# Editing a nanobody against a bacterial acetyltransferase

The target was a bacterial N-acetyltransferase of the GNAT family. The site lay mainly along one helix and the loop after it, beside the protein's C-terminal tail.

Target sequence: MREGPPQEEQAAADAPALETRVDQRLCYSLSFFARGELVGRAQLHFHDQRTVDIVDLFVVPERRGRGLGKAILRHCLTVARTLGARVVTAHTAPANRPAYRLFLSLGFRPCQEEHHLELDLDRI

Starting nanobody: QVQLQESGGGLVQAGGSLRLSCVASGRISSDSPMVWFRQAPGKERKFVAAILGTLLIYAESVKGRFTISRDNAKNTVHLQMNSLKPEDTAVYYCHSFLDGEPDDYWGKGTQVTVSS

Here is the predicted structure of the unmutated complex.
């Protein structure tokens, strides 16, 4: 009895060796309250001492459309600047068009990619 | 115009304490952030602590050892520095800015030296 040709189990032999790099970044979680009730959240993720990404900006649904999102974003920018940021970035999902307009209203501009928004705090 | 003036730096032994002060003048109000940064020789200026309204923010390296406070009547911010370490040796700068304006204001700095 003869064994057949080798199985295609050798496909993994052509895979490149994997390197793993682990970076640790400073993150601040912000919670916003009005009259003791949570009205919004955001996170600040520092890539370095001067560059911060705003992530997961959230306004509770019943408060949307009343300028609260803009107020929350202003506070995020103030905190970021207080912490030493000079460049603030955000990435807006395509389905989140209201967030895109909100960032633009505070001077964020597309940079590099259409969904990558950037604000230079020295130019506000 | 805005002016910031630090004071209270000096030489102290490790484990000791110092209290820094920063007096603000001009358009800085009680609603403006008051921030401490520090710069060790050959290093970038790094965030230490801030007071922004009721919000107090500390760098992880100083939490539990440093306390920031504000005297609004005198437009002065203080940094109480306890349990000082040689790694805290730096020039300490007071910093502020006005919301919606691009200009950042810095004091001239005060030297803190912690000897072992």
């Amino acid at each position: 009895m003869r064994e057949g040709p080798p199985q295609e189990e050798q496909a993994a032999a052509d895979a490149p060796a994997l390197e793993t790099r682990v970076d640790q970044r400073l993150c601040y979680s912000l919670s916003f309250f009005a009259r003791g009730e949570l009205v919004g959240r955001a996170q600040l993720h520092f890539h370095d001492q001067r560059t911060v990404d705003i992530v997961d900006l959230f306004v509770v649904p019943e408060r949307r459309g009343r300028g609260l999102g803009k107020a929350i974003l202003r506070h995020c920018l103030t905190v970021a600047r207080t912490l030493g940021a000079r460049v603030v970035t955000a990435h807006t999902a395509p389905a989140n068009r209201p967030a895109y307009r909100l960032f633009l209203s505070l001077g964020f501009r597309p940079c590099q990619e259409e969904h990558h928004l950037e604000l230079d705090l020295d130019r506000i | 115009q805005v002016q910031l003036q630090e004071s209270g730096g000096g030489l102290v032994q490790a484990g000791g304490s110092l209290r820094l002060s920063c007096v603000a003048s001009g358009r800085i109000s009680s609603d403006s952030p008051m921030v401490w940064f520090r710069q060790a020789p050959g290093k970038e200026r790094k965030f230490v602590a801030a007071i922004l309204g009721t919000l107090l923010i500390y760098a992880e390296s100083v939490k539990g050892r440093f306390t920031i406070s504000r005297d609004n009547a005198k437009n002065t911010v203080h940094l109480q520095m306890n349990s000082l370490k040689p790694e805290d040796t730096a020039v300490y700068y007071c910093h502020s800015f006005l919301d919606g304006e691009p200009d950042d204001y810095w004091g001239k700095g005060t030297q803190v030296t912690v000897s072992s």

All structures and binding outcomes here were computed, and none were measured. Numbering runs sequentially along each chain, without an antibody scheme.

The target helix presented T78, R81, T82 and L83, followed by G84. The nanobody met them with its three binding loops, CDR1 to CDR3, and framework residues F37 and F47. A script chose the edits, and each candidate was compared with the parent sequence, the best design so far.

## 1. V35T/F97M

Binder V35 in CDR1 rested against target T82, while F97 in CDR3 lay across T78, R81 and T82. With V35T/F97M, predicted binding moved sharply downward. No reliable pose emerged, and this candidate alone could not separate the edits. Neither was kept.

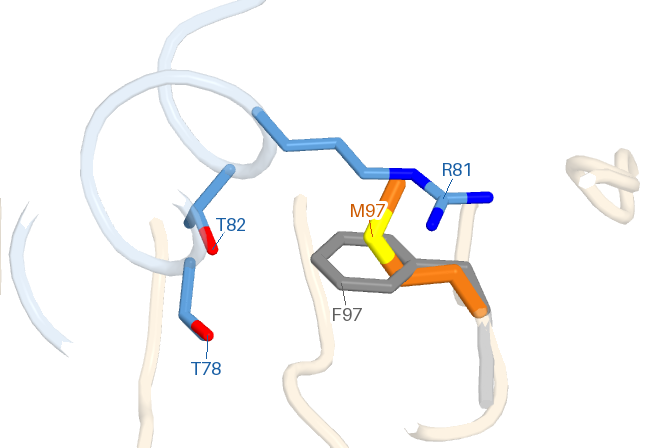
F97M overlaid on the parent's pose, with the old side chain gray, the new one orange, and target T78, R81 and T82 blue. These views use one predicted model apiece and draw its polar contacts as dashes; the text follows the consensus of the predictions, so the two can differ.

## 2. D103S

Binder D103 in CDR3 made a backbone hydrogen bond to target R81. Once the binder took on D103S, its modelled engagement was severely impaired. Serine offers the same backbone groups, so that contact did not explain the loss.

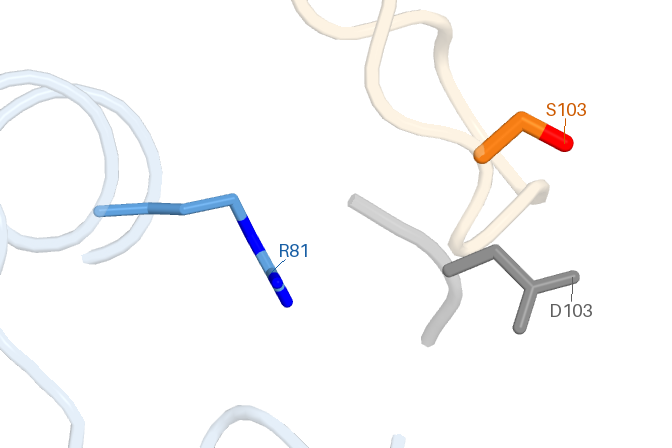
D103S beside target R81.

## 3. F97D/L98K/D99W/E101D

Alongside binder F97 on the helix, L98 grazed target R81, D99 grazed T78, and E101 made a backbone hydrogen bond to R81. This variant's predicted affinity fell far below that of the parent sequence. Trading an aromatic ring for a charge may have cost packing, though any of the edits could have contributed.

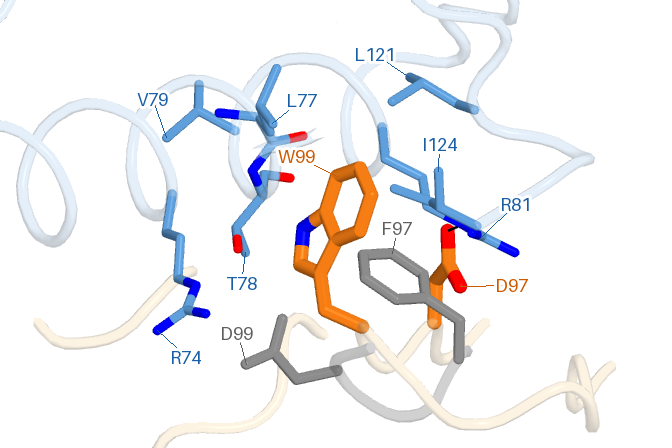
D99W and F97D with target R74, L77, T78, V79, R81, L121 and I124.

## 4. A50P/L52P/F97V/D104F

In the binder's CDR2, A50 brushed target T82 and L52 leaned on T78. In CDR3, F97 covered the helix and D104 formed a salt bridge with target R81. The computed direction for binding was steeply downward. The prolines may have distorted CDR2, and phenylalanine could not replace the salt bridge.

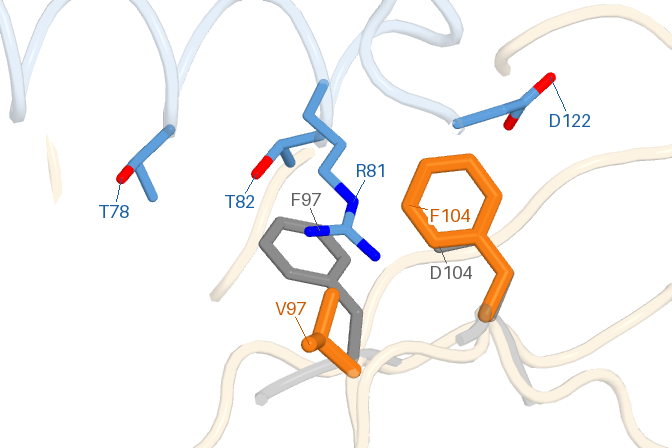
D104F and F97V overlaid on the parent's pose, with target T78, R81, T82 and D122.

## 5. P33T

Binder P33 in CDR1 had only slight contact with target T82. With P33T in place, engagement was expected to be greatly impaired. So light a contact hardly explained this, but proline restricts the backbone and may have held the loop in shape.

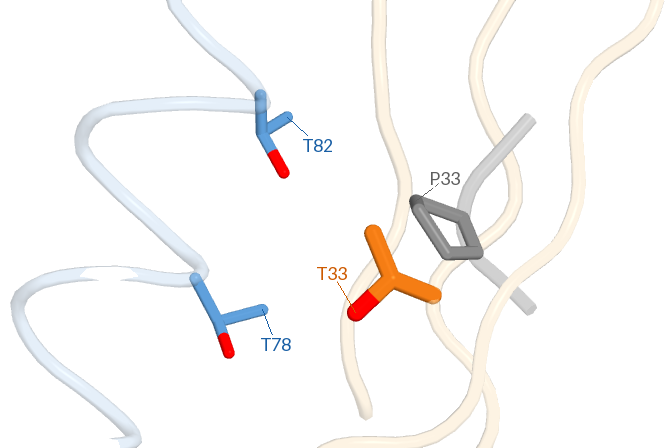
P33T near target T78 and T82.

## 6. I57M/F97V/E101D/D104F

Binder I57 in CDR2 sat against target L83, F97 spanned the helix, and E101 and D104 held target R81. The variant's modelled affinity decreased greatly relative to the parent sequence. It shared F97V/D104F with candidate 4, suggesting a cost to losing the ring or the salt bridge, though neither edit was isolated.

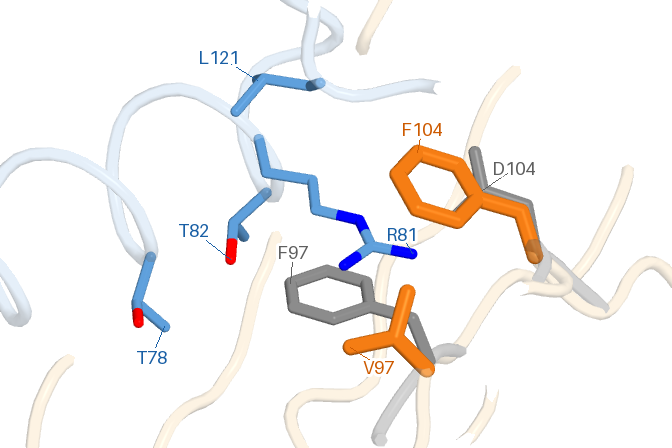
D104F and F97V placed on the parent's pose, with target T78, R81, T82 and L121.

## 7. F97K

This edit changed only the binder ring that covered target T78, R81 and T82. Predicted binding went far downward, leaving no dependable pose. A flexible lysine probably could not replace that broad nonpolar face, and its positive charge may have been unwelcome beside target R81.

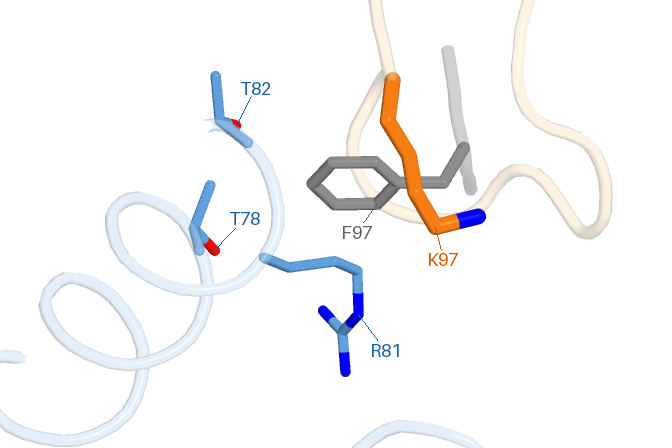
F97K with target T78, R81 and T82.

## 8. G100L

Binder G100 in CDR3 just reached target I124. When the binder took on G100L, its predicted engagement was roughly preserved. Leucine only skimmed target R74 and I124, suggesting a spot on the rim with room to spare but little to gain. The parent sequence stayed unchanged.

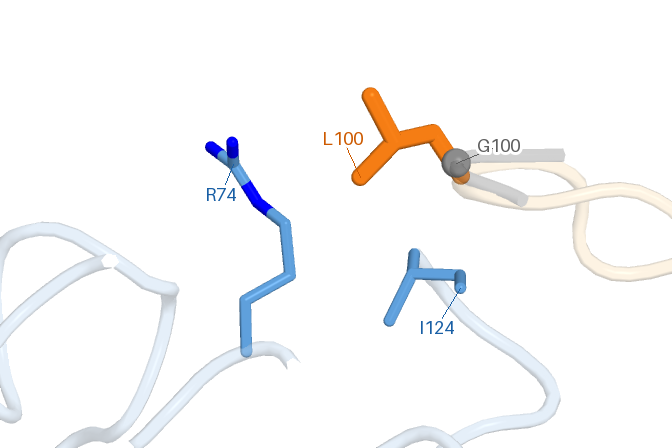
G100L near target R74 and I124.

## 9. L52V/F97W

Binder L52 and F97 both pressed on target T78, with F97 also reaching R81 and T82. Computed affinity for L52V/F97W dropped far below the parent's. Staying hydrophobic was not enough: tryptophan may have been too bulky, valine too short, or both.

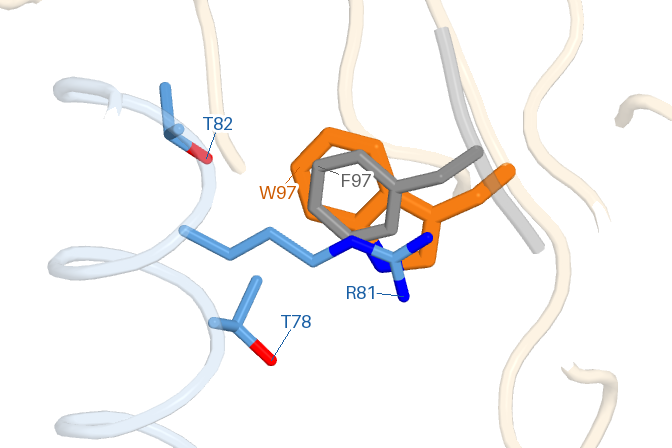
F97W beside target T78, R81 and T82.

## 10. A50M/I57Y/E101Y/D104Y

Binder A50 lightly touched target T82, I57 met L83, and E101 and D104 bonded to R81. The forecast for binding pointed sharply downward. Without a trustworthy pose the cause remained open, although crowding by larger side chains and loss of the salt bridge were both plausible.

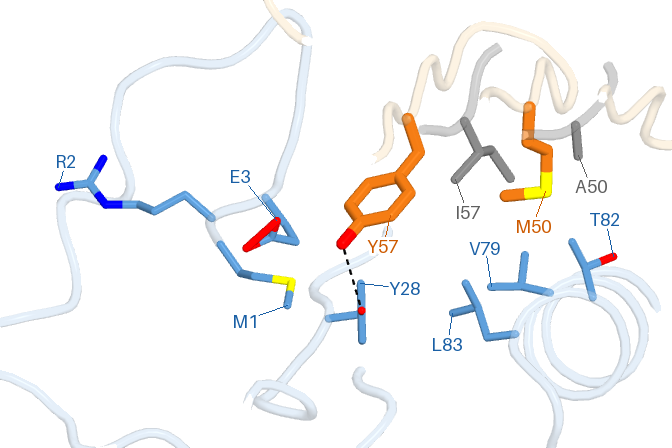
I57Y and A50M with target M1, R2, E3, Y28, V79, T82 and L83.

## 11. A50P/I57R/D99S/G100M

Binder I57 lay against target L83, while A50, D99 and G100 made glancing contacts with target T82, T78 and I124, respectively. With these edits, modelled engagement was badly impaired. A charge beside target L83 or a proline at binder position 50 might have been responsible. The starting design remained the parent sequence.

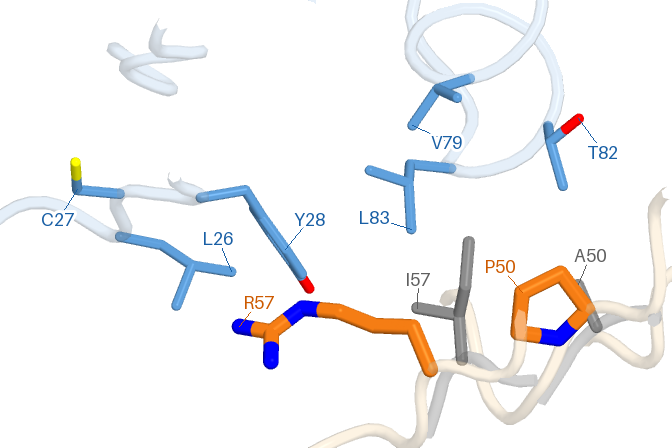
I57R and A50P overlaid on the parent's pose, with target L26, C27, Y28, V79, T82 and L83.

## 12. V35T

Binder V35, which rested against target T82, was now edited alone. The variant's predicted affinity increased relative to the parent sequence, and V35T was carried forward.

Threonine resembles valine in shape but carries a hydroxyl. T35 hydrogen-bonded to the backbone of target T82, and binder P33 settled against that same residue, which together probably explained the gain. In hindsight, F97M was the likely problem in candidate 1.

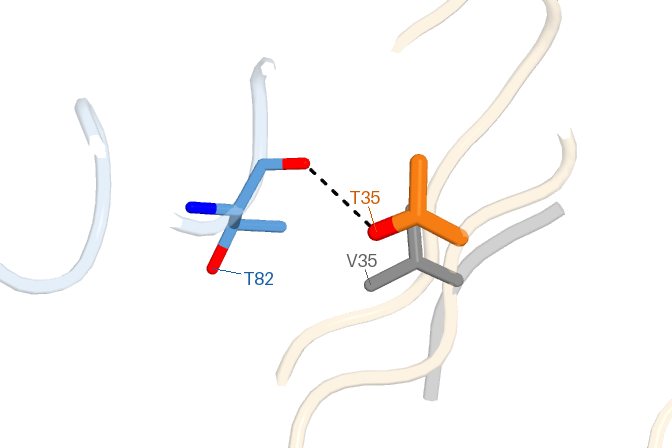
V35T beside target T82.

## 13. S32T/L52I/D99E/D103Q

Binder S32 in CDR1 had no consistent target contact, L52 leaned on target T78, D99 grazed it, and D103 made its backbone bond to R81. Computed binding moved upward, and all four edits entered the parent sequence.

Binder I52 now spread across target T78, V79 and T82, and E99, one carbon longer than aspartate, hydrogen-bonded to T78. T32 still lacked a steady partner, and Q103 only brushed target R81. The wider packing and new bond were plausible contributors, but no edit was tested alone.

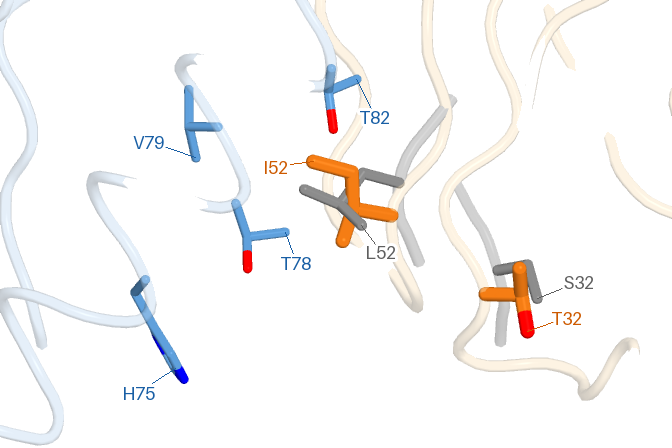
L52I and S32T with target H75, T78, V79 and T82.

## 14. T35V/H95Y

Binder T35 bonded to the backbone of target T82, while H95 in CDR3 scarcely reached R81. Once the binder took on T35V/H95Y, its predicted engagement was enhanced, and both edits were kept.

Binder Y95 hydrogen-bonded to target R86, and V35 resumed packing against T82. Elsewhere, binder F37 and I57 lost their packing with target L83, I52 lost V79, and D104 came near the similarly charged target D122. Since valine had earlier fared worse than threonine, tyrosine's longer reach was the likelier source of the gain, though H95Y was not isolated.

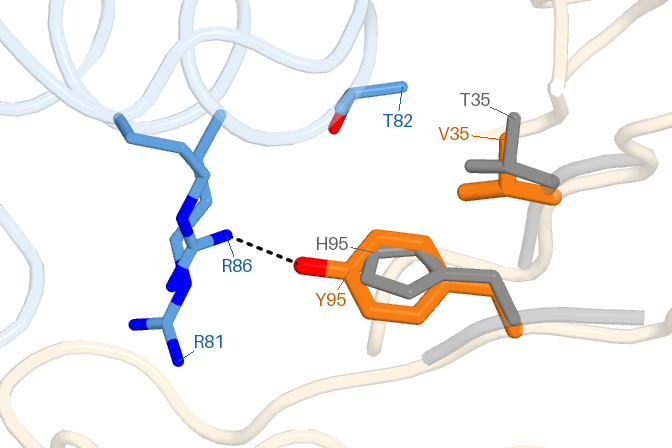
T35V and H95Y with target R81, T82 and R86.

## 15. Y95P

Binder Y95 supplied the hydrogen bond to target R86. The Y95P variant had much lower predicted affinity than the parent sequence and was dropped.

Proline made no lasting target contact. Binder E101 and P102 lost their backbone bonds to target R81, and F97 came off T78. New packing of binder P33, I52 and I57 against target T82, V79 and Y28, respectively, did not compensate. Proline probably reshaped CDR3 as well as removing the bond.

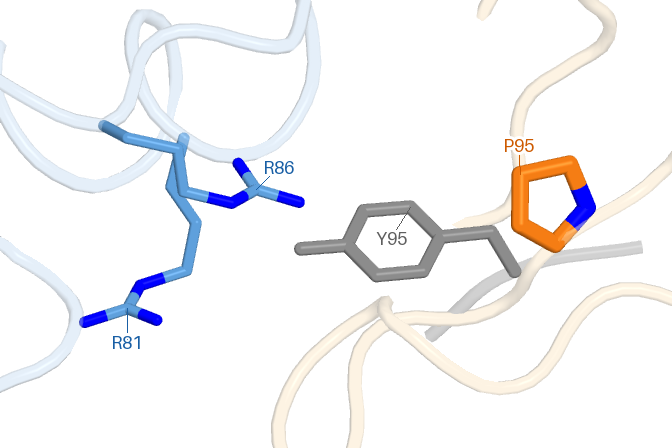
Y95P near target R81 and R86.

## 16. I52Q/L55T/L98D/E101Y

Binder I52 sat against target T78 and T82, L55 skimmed V79, L98 skimmed R81, and E101 made a backbone bond to R81. The direction of modelled binding was steeply downward, and the edits were discarded. No clear pose showed why, though replacing three nonpolar side chains with polar ones may have undermined packing.

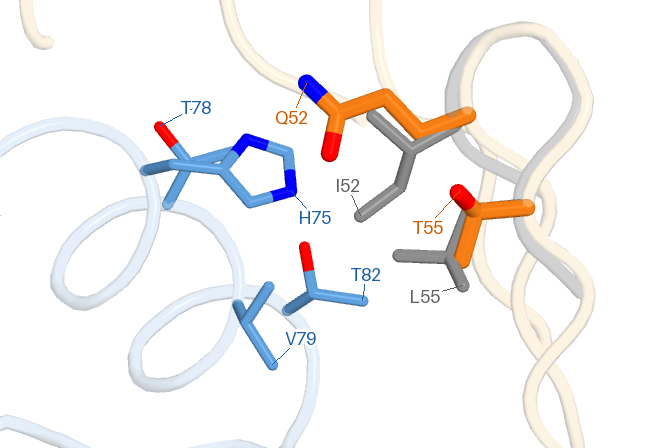
I52Q and L55T overlaid on the parent's pose, with target H75, T78, V79 and T82.

## What this target wants from a binder

Candidate 14 was the best overall, with far better predicted binding than the start. It carried S32T/L52I/H95Y/D99E/D103Q, position 35 having returned to valine.

Final nanobody: QVQLQESGGGLVQAGGSLRLSCVASGRISSDTPMVWFRQAPGKERKFVAAIIGTLLIYAESVKGRFTISRDNAKNTVHLQMNSLKPEDTAVYYCYSFLEGEPQDYWGKGTQVTVSS

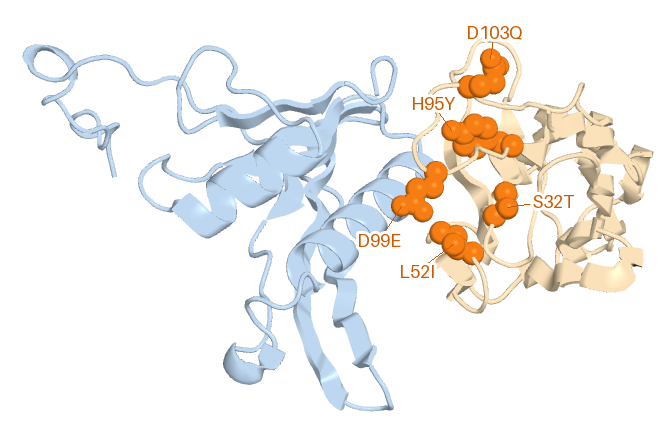
The final complex, with the target pale blue, the binder pale orange and side chains that differ from the start as orange spheres.

The predictions favored a close-fitting nonpolar surface over the target helix. Binder F97 covered target T78, R81 and T82, with branched I52 alongside, while the framework rings F47 and F37 covered T82 through G84. Binder position 35 suited a small branched side chain: threonine won the direct comparison, although the final design carried valine.

They also favored polar partners for the target's arginines. Binder E101, P102 and Q103 all made backbone hydrogen bonds to target R81 in the final model, so CDR3's shape probably mattered as much as its side chains. Binder Y95 hydrogen-bonded to target R86, and acidic D104 formed salt bridges with both arginines despite lying near target D122.

The clearest edits to avoid were P33T, Y95P, F97K and D103S, each of which sharply lowered predicted binding by itself. Every candidate that replaced binder F97 fared much worse. So did those that changed A50, I57, E101 or D104, though always alongside other edits. Adding leucine at position 100, on the rim, brought no predicted benefit.